Reading the interface of a nanobody designed against a VOC family protein

A glutamine on one helix of the target, a VOC family protein, is the most distinctive residue at this site: the starting nanobody hydrogen bonds to it through the backbone of both CDR1 and CDR3. All structures and outcomes here are computed predictions, and none is measured.

Target sequence: MTARAIALAPARDCGQGARVTTEPSIHPAPATPAPTTPAPTTPALRWQCVCFDSTDPRRIGSFWEQALGWRRTYDTDDEVVLEPPEGSREDGVSPDILFLRVPEQKSTKNRLHIDLRPTDQGAEVARLETLGAVRADVGQGDDQTWVVLADPDGNEFCVLRAFTDDELADG

Starting nanobody: QVQLVESGGGLVQPGRSLRLSCAASGYDFSYYAMAWYRQAPGKQRELVASIGPDGITNYADSVKGRFTISRDNGKNTVYLQMNSLKPEDTAVYYCNVYVTSYWGQGTQVTVSS

The predicted pose of the binder on its target:
Amino acid sequence: MTARAIALAPARDCGQGARVTTEPSIHPAPATPAPTTPAPTTPALRWQCVCFDSTDPRRIGSFWEQALGWRRTYDTDDEVVLEPPEGSREDGVSPDILFLRVPEQKSTKNRLHIDLRPTDQGAEVARLETLGAVRADVGQGDDQTWVVLADPDGNEFCVLRAFTDDELADG
Amino acid sequence: QVQLVESGGGLVQPGRSLRLSCAASGYDFSYYAMAWYRQAPGKQRELVASIGPDGITNYADSVKGRFTISRDNGKNTVYLQMNSLKPEDTAVYYCNVYVTSYWGQGTQVTVSS
């Protein structure tokens, strides 16, 4: 069951340094009443954004806008924000994507990447290549079920295999 | 305001050619992939061709070798050159900012004797 989340704050807040809402502490709640151990405090963090640094946020933003079909909700020379389509399964669930201008180019393999689940891997890889993605080799070998691509800024990401009909039926 | 305006459709005989144009405005055209779709009567709209910002193209199998998509970023225009037209190419052709909700109003292409 997915509850519609409160509308997220503008992604620009993510790029301006830490904001701390406090806090808390520790007590769980089991199905049978446990001894009087209090439930732990529910974490009060929300994953607001995933942020990419870019030398040209508008250019890389257009790639991801077309790759994901997301909407562009903020658009300046220094910052672009993408949010899931209204009413989509990602709306209120997935973090926003934010592209922030920096002067430097990528120099080494990323230590964080996105995995994407397609309905048809071959078709989606071809579509992404038309948008400007390129095949990438980060040492994954030849017999993997996923495809590694790089976006136009060279950020690596994976296109996974499609789920089988049996896997979709079990979901 | 994103606007896409198609032109160049018409009635032609089988084996002839047409060139469609789509004039785009209201966005940074050179950053976006563009596409042509078509919809025949009673059929679902289908992708015909796409072209990336860097000129990489993709085509439906049914049109490979006969149709050529191209773009002129200086004129904010995408083209579809349609050669060796067949009756099954009869459809309304739509320009689209690829994978978005921005569509032109369409231009009719009719291929018949």
């Amino acid at each position: 069951m997915t509850a519609r989340a409160i509308a997220l704050a503008p992604a620009r807040d993510c790029g301006q340094g830490a904001r701390v809402t406090t806090e808390p502490s520790i007590h769980p709640a089991p199905a049978t009443p446990a001894p009087t151990t209090p439930a732990p405090t529910t974490p009060a963090l929300r994953w607001q954004c995933v942020c990419f640094d870019s030398t040209d946020p508008r250019r890389i933003g257009s790639f991801w806008e077309q790759a994901l079909g997301w909407r562009r909700t903020y658009d300046t020379d220094d910052e672009v924000v993408l949010e899931p389509p209204e009413g989509s399964r990602e709306d209120g669930v997935s973090p926003d994507i934010l592209f922030l201008r920096v002067p430097e180019q990528k120099s080494t393999k990323n230590r964080l990447h996105i995995d994407l689940r397609p309905t048809d891997q071959g078709a989606e890889v071809a579509r992404l290549e038309t948008l400007g993605a390129v095949r990438a080799d980060v040492g994954q070998g030849d017999d993997q079920t996923w495809v590694v691509l790089a976006d136009p800024d060279g950020n690596e990401f994976c296109v996974l295999r499609a789920f089988t009909d049996d896997e979709l039926a079990d979901g | 305001q994103v606007q896409l305006v198609e032109s160049g459709g018409g009635l032609v005989q089988p084996g002839r050619s047409l060139r469609l144009s789509c004039a785009a405005s209201g966005y940074d055209f050179s950053y976006y992939a563009m596409a042509w779709y078509r919809q025949a009567p009673g059929k679902q709209r289908e992708l015909v061709a796409s072209i990336g910002p860097d000129g990489i193209t993709n085509y439906a199998d049914s049109v490979k070798g006969r149709f050529t998509i191209s773009r002129d970023n200086g004129k904010n225009t995408v083209y579809l050159q349609m050669n060796s037209l067949k009756p099954e190419d009869t459809a309304v052709y739509y320009c689209n900012v690829y994978v978005t909700s921005y569509w032109g109003q369409g231009t009719q292409v009719t291929v018949s004797s």

Numbering runs sequentially along each chain, not by an antibody scheme, and residues belong to the binder unless marked as the target's. The glutamine is target Q66, met by A33 and Y98. CDR1 also covers target R58, R59, S62 and E65, CDR2 rests on target T130 and L131, and CDR3 lies against target R127. Each mutant is built from and compared with the reference, meaning the best design so far.

The first mutant is A33Y/G52F/Y98H, and predicted affinity worsens sharply. In the reference, A33 and Y98 hold target Q66, Y98 leans on target R127, and G52 grazes target T130. The mutant has no reliable bound structure. Rings in place of two tiny residues may crowd the interface, but the three edits cannot be separated.

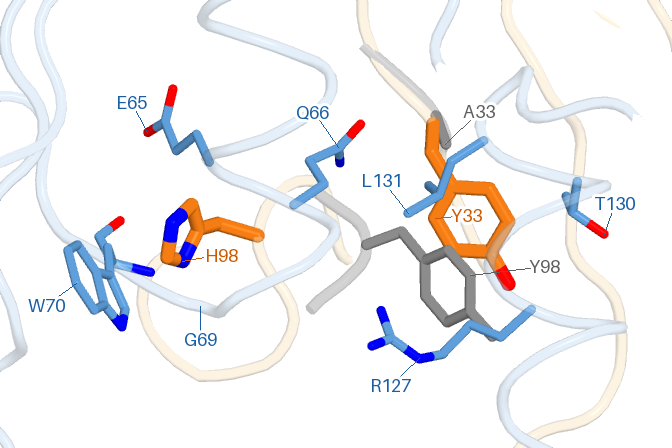
Y98H and A33Y overlaid on the reference pose near target Q66, R127 and T130, with old side chains gray, new ones orange and target residues blue. Each close-up shows one of several predicted models, with close polar atoms joined by dashes; the text goes by what most predictions agree on, which may be fewer bonds.

The A33L/P53M mutant is predicted to perform far worse than the reference. P53, in CDR2, normally sits against target L131, and the model cannot place the mutant with confidence. Both replacements are hydrophobic, which should suit a leucine neighbor, so size or loop shape is the likelier problem.

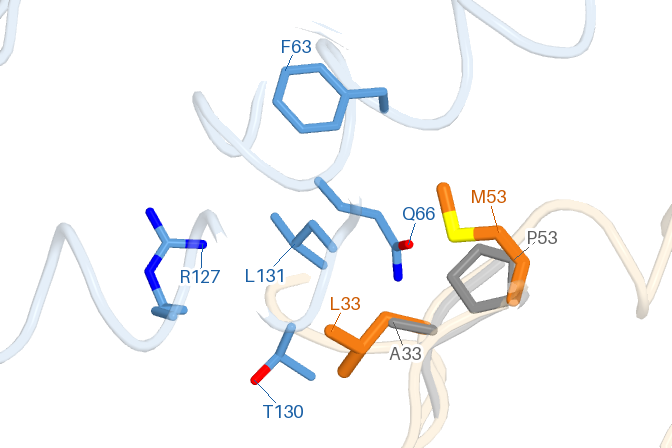
A33L and P53M overlaid on the reference pose near target Q66, T130 and L131.

Per the model, D28E/G52Q probably impairs recognition severely. D28 in CDR1 only brushes target R58, G52 does the same to target T130, and no dependable pose emerges after the swap. Such marginal contacts do not explain the loss, though glutamine may need room that glycine does not.

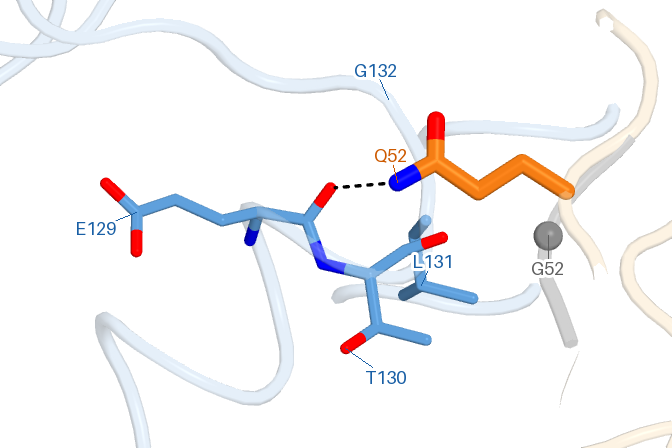
G52Q beside target E129, T130, L131 and G132.

Introduced into this binder, Y98W is a predicted improvement for binding. This CDR3 position keeps its backbone hydrogen bond to target Q66 and its contact with target R127, and now reaches target T130 and L131 as well. The larger indole plausibly covers more nonpolar surface on that helix. This mutant becomes the reference.

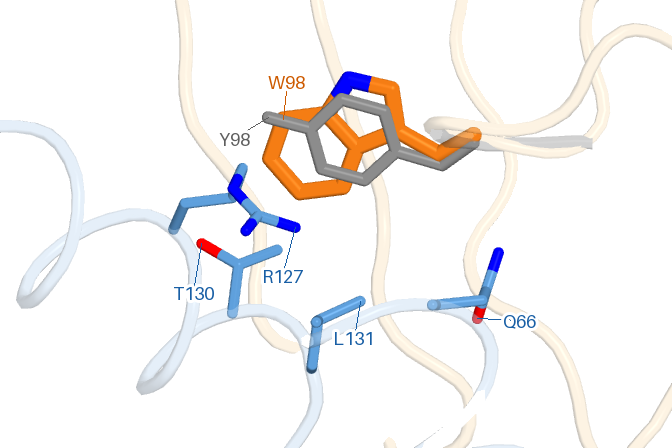
Y98W among target Q66, R127, T130 and L131.

With Y31W/A33Q/I56S, the modelled binder appears to bind much less tightly. Beforehand, Y31 lies along target R58 and R59 with its backbone bonded to target S62, and I56 touches target T130. The new contacts are too uncertain to read. Enlarging A33 is again a suspect, although either other edit could contribute.

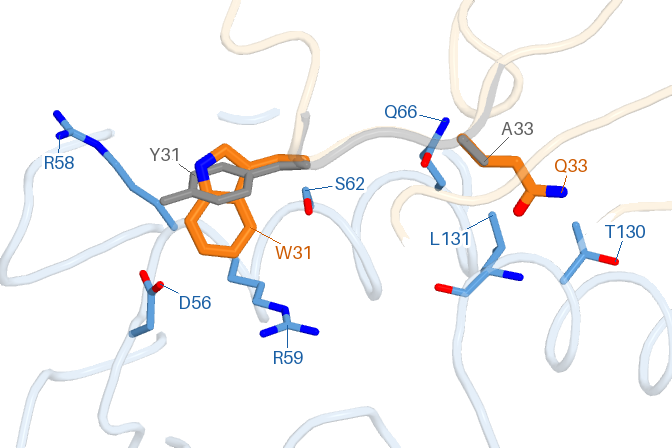
Y31W and A33Q overlaid on the reference pose near target R58, R59, S62 and Q66.

Owing to P53G, the predicted complex weakens greatly and no longer has a well-defined arrangement. Glycine removes the ring that meets target L131 and frees a backbone that proline restrains, so lost packing and a looser CDR2 are both reasonable explanations.

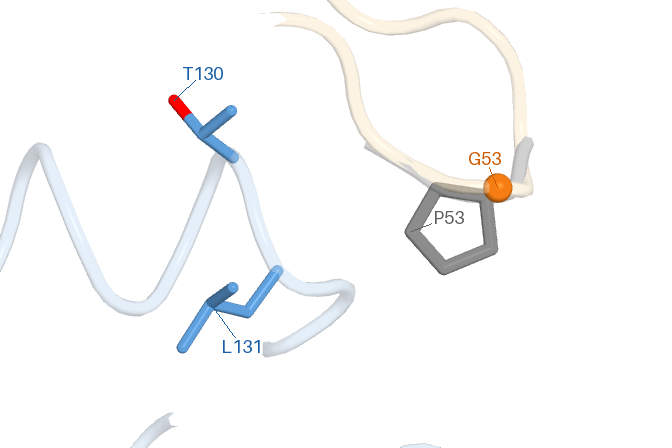
P53G overlaid on the reference pose beside target T130 and L131.

Next comes Y32R/P53L/W98I, and computed affinity falls steeply. Y32 normally nestles against target S62, E65 and Q66 and hydrogen bonds to target E65 and R72. Arginine might suit that glutamate but repel the neighboring arginine. With the proline and tryptophan also gone and no trustworthy pose, the blame stays shared.

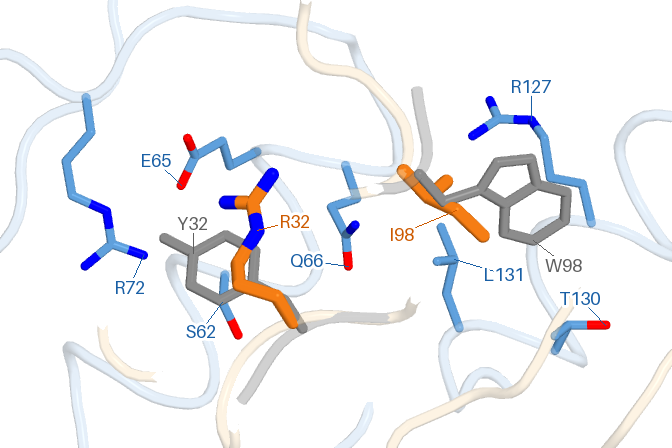
Y32R and W98I overlaid on the reference pose near target E65, Q66, R72 and R127.

Against the target, Y31T/I56M/V99W is predicted to perform better than the reference. T31 gives up target R58 but still touches target R59, and a side-chain hydrogen bond to target S62 replaces the backbone one. M56 extends from target T130 to E129, W99 keeps valine's contacts with target Q66 and R127, and P53 eases off target L131. A short hydroxyl side chain seems a good partner for serine, but no edit can take sole credit. All three carry forward.

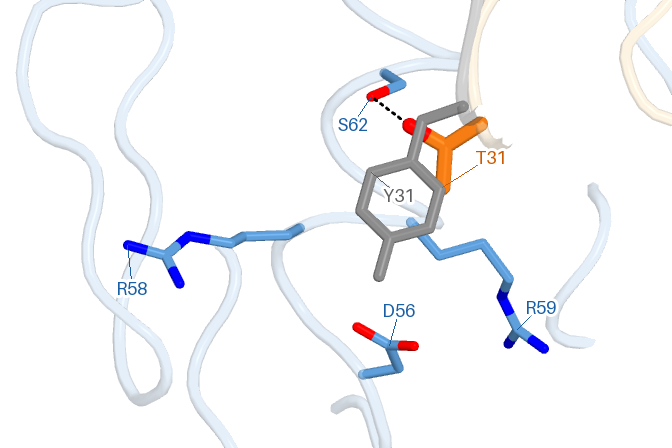
Y31T beside target D56, R58, R59 and S62.

According to the model, M56K/W99Y probably enhances recognition. K56 still lies against target E129 and T130, while Y99 keeps target R127 and lets go of target Q66. Elsewhere in CDR2, D54 gains a salt bridge with target R59. Lysine may complement the nearby glutamate, though no salt bridge is modelled between them. This is the new reference.

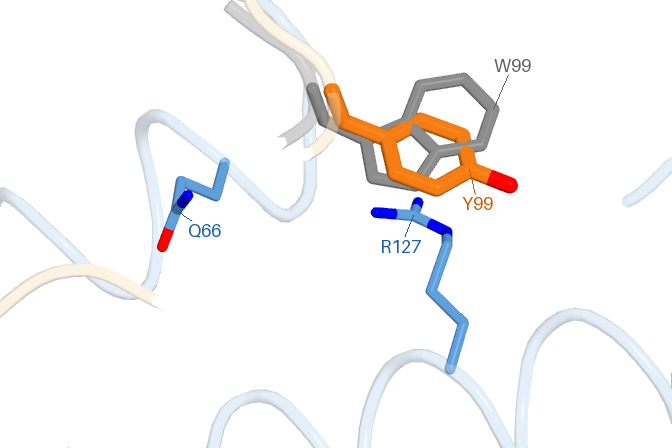
W99Y beside target Q66 and R127.

In this binder, T31S/V97D is a major setback for predicted binding. T31 engages target R59 and S62, V97 in CDR3 just skims target Q66, and the mutant cannot be positioned reliably. Serine keeps the hydroxyl, so a partly buried charge at 97 is a tempting explanation, but the lost methyl may matter too.

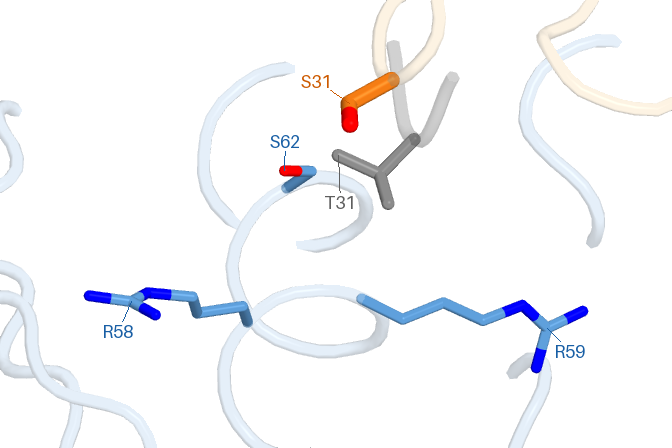
T31S beside target R58, R59 and S62.

With P53I, the binder is expected to bind far less tightly. Proline now only brushes target T130 and L131, whereas isoleucine forms a backbone-to-backbone hydrogen bond with the former and presses against the latter. Y99 also picks up target Q66. However, D54 loses its salt bridge, and K56 leaves target E129 and T130. A closer local fit apparently costs the rest of CDR2 its placement.

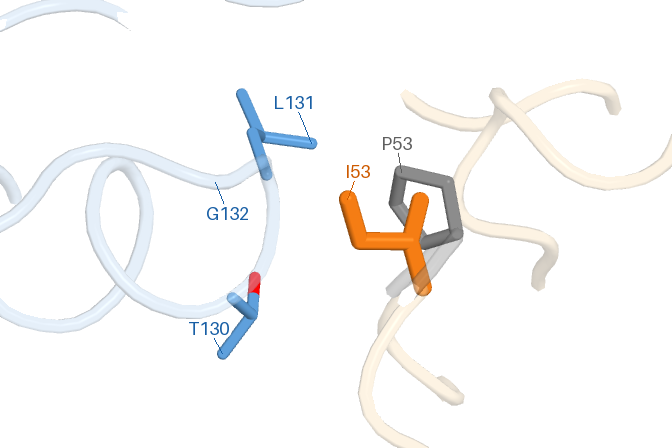
P53I beside target T130, L131 and G132.

After Y32D/G52S, the computed complex weakens drastically, leaving no credible pose. Aspartate removes the ring and the hydroxyl that reaches target E65 and R72, and it would bring negative charge near that glutamate. G52 is replaced again as well, so either edit could be responsible.

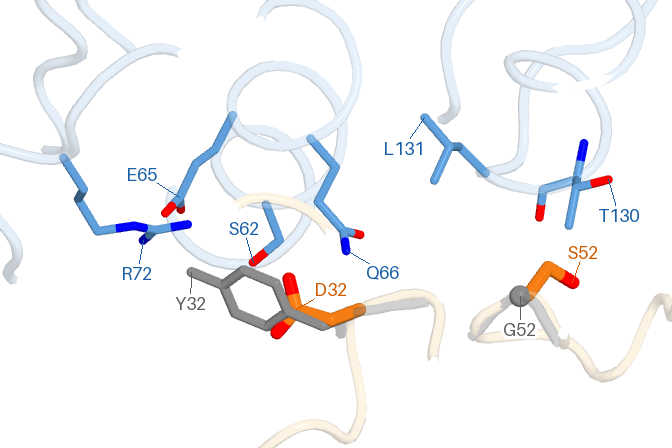
Y32D and G52S overlaid on the reference pose near target E65, Q66, R72 and T130.

For S50N/D54F/K56I, all in CDR2, predicted affinity is about maintained. F54 trades the salt bridge for packing against target G132 and P152, I56 keeps target T130 but loses target E129, and position 50 stays marginal. P53 regains target L131, and N58 hydrogen bonds to target T130. Gains and losses seem to cancel, and the reference stays.

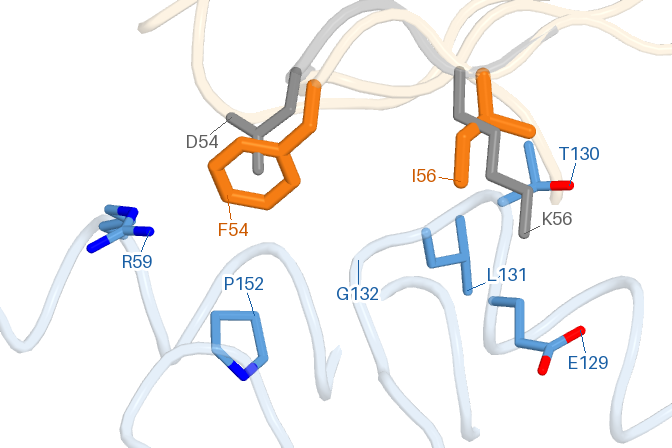
D54F and K56I near target R59, E129, T130, G132 and P152.

The T31F/Y32K/Y99K mutant performs far worse than the reference in the model, and its placement is unresolved. The edits remove the hydroxyls that bond to target S62, E65 and R72, along with the ring against target R127. Added lysines may also be unwelcome near these arginines.

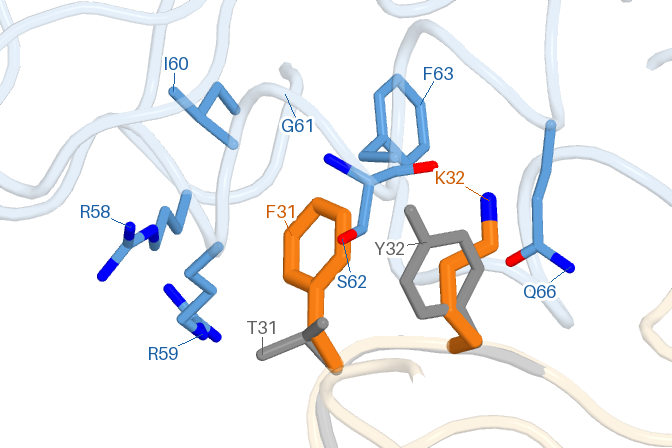
Y32K and T31F overlaid on the reference pose near target R58, R59, S62 and Q66.

Per the model, S50N/D54F probably leaves recognition intact. F54 again exchanges target R59 for target G132 and P152, with the same gains at P53 and N58. Y32 adds a hydrogen bond to target S62, while K56 loses target E129. Since the outcome is similar with or without K56I, lysine seems to offer little in this background. The reference is unchanged.

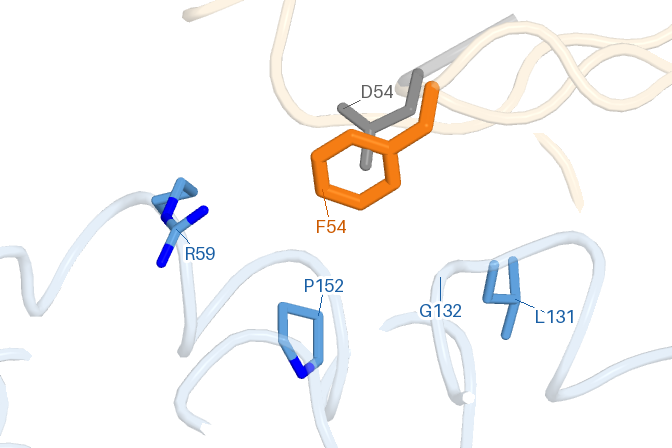
D54F near target R59, L131, G132 and P152.

The best design overall is the one produced by M56K/W99Y, which differs from the start by Y31T/I56K/Y98W/V99Y. It is predicted to bind far better than the starting nanobody, with moderate confidence in the modelled interface.

Final nanobody: QVQLVESGGGLVQPGRSLRLSCAASGYDFSTYAMAWYRQAPGKQRELVASIGPDGKTNYADSVKGRFTISRDNGKNTVYLQMNSLKPEDTAVYYCNVWYTSYWGQGTQVTVSS

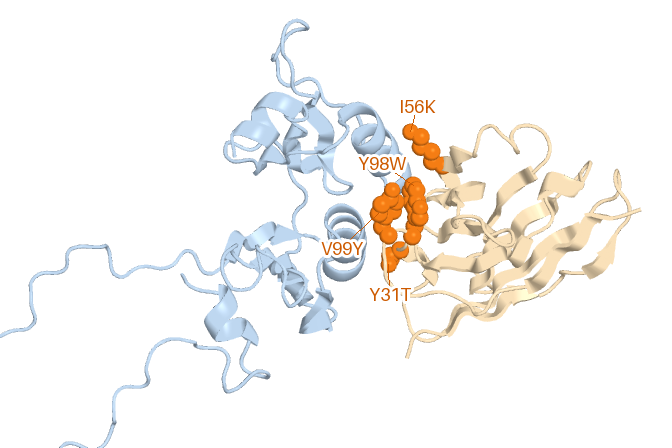
The whole final complex, with the target pale blue, the binder pale orange and side chains that differ from the start as orange spheres.

The predictions favor a binder that holds target Q66 through the backbone at 33 and 98, with Y32 reaching target E65 and R72. Tryptophan at 98, spanning target R127, T130 and L131, is the only gain traced to a single edit. Around that core, the favored combination has threonine at 31 for target S62, a long side chain at 56 along target E129 and T130, and an aromatic at 99 against target R127. Position 54 can pair an aspartate with target R59 or, at least alongside S50N, lay a phenylalanine on target G132 and P152.

The predictions argue against replacing P53, since both a smaller and a bulkier residue fare badly on their own. They also disfavor enlarging A33 or G52 and putting a charge at 32, 97 or 99, although those warnings come only from mutants with several edits.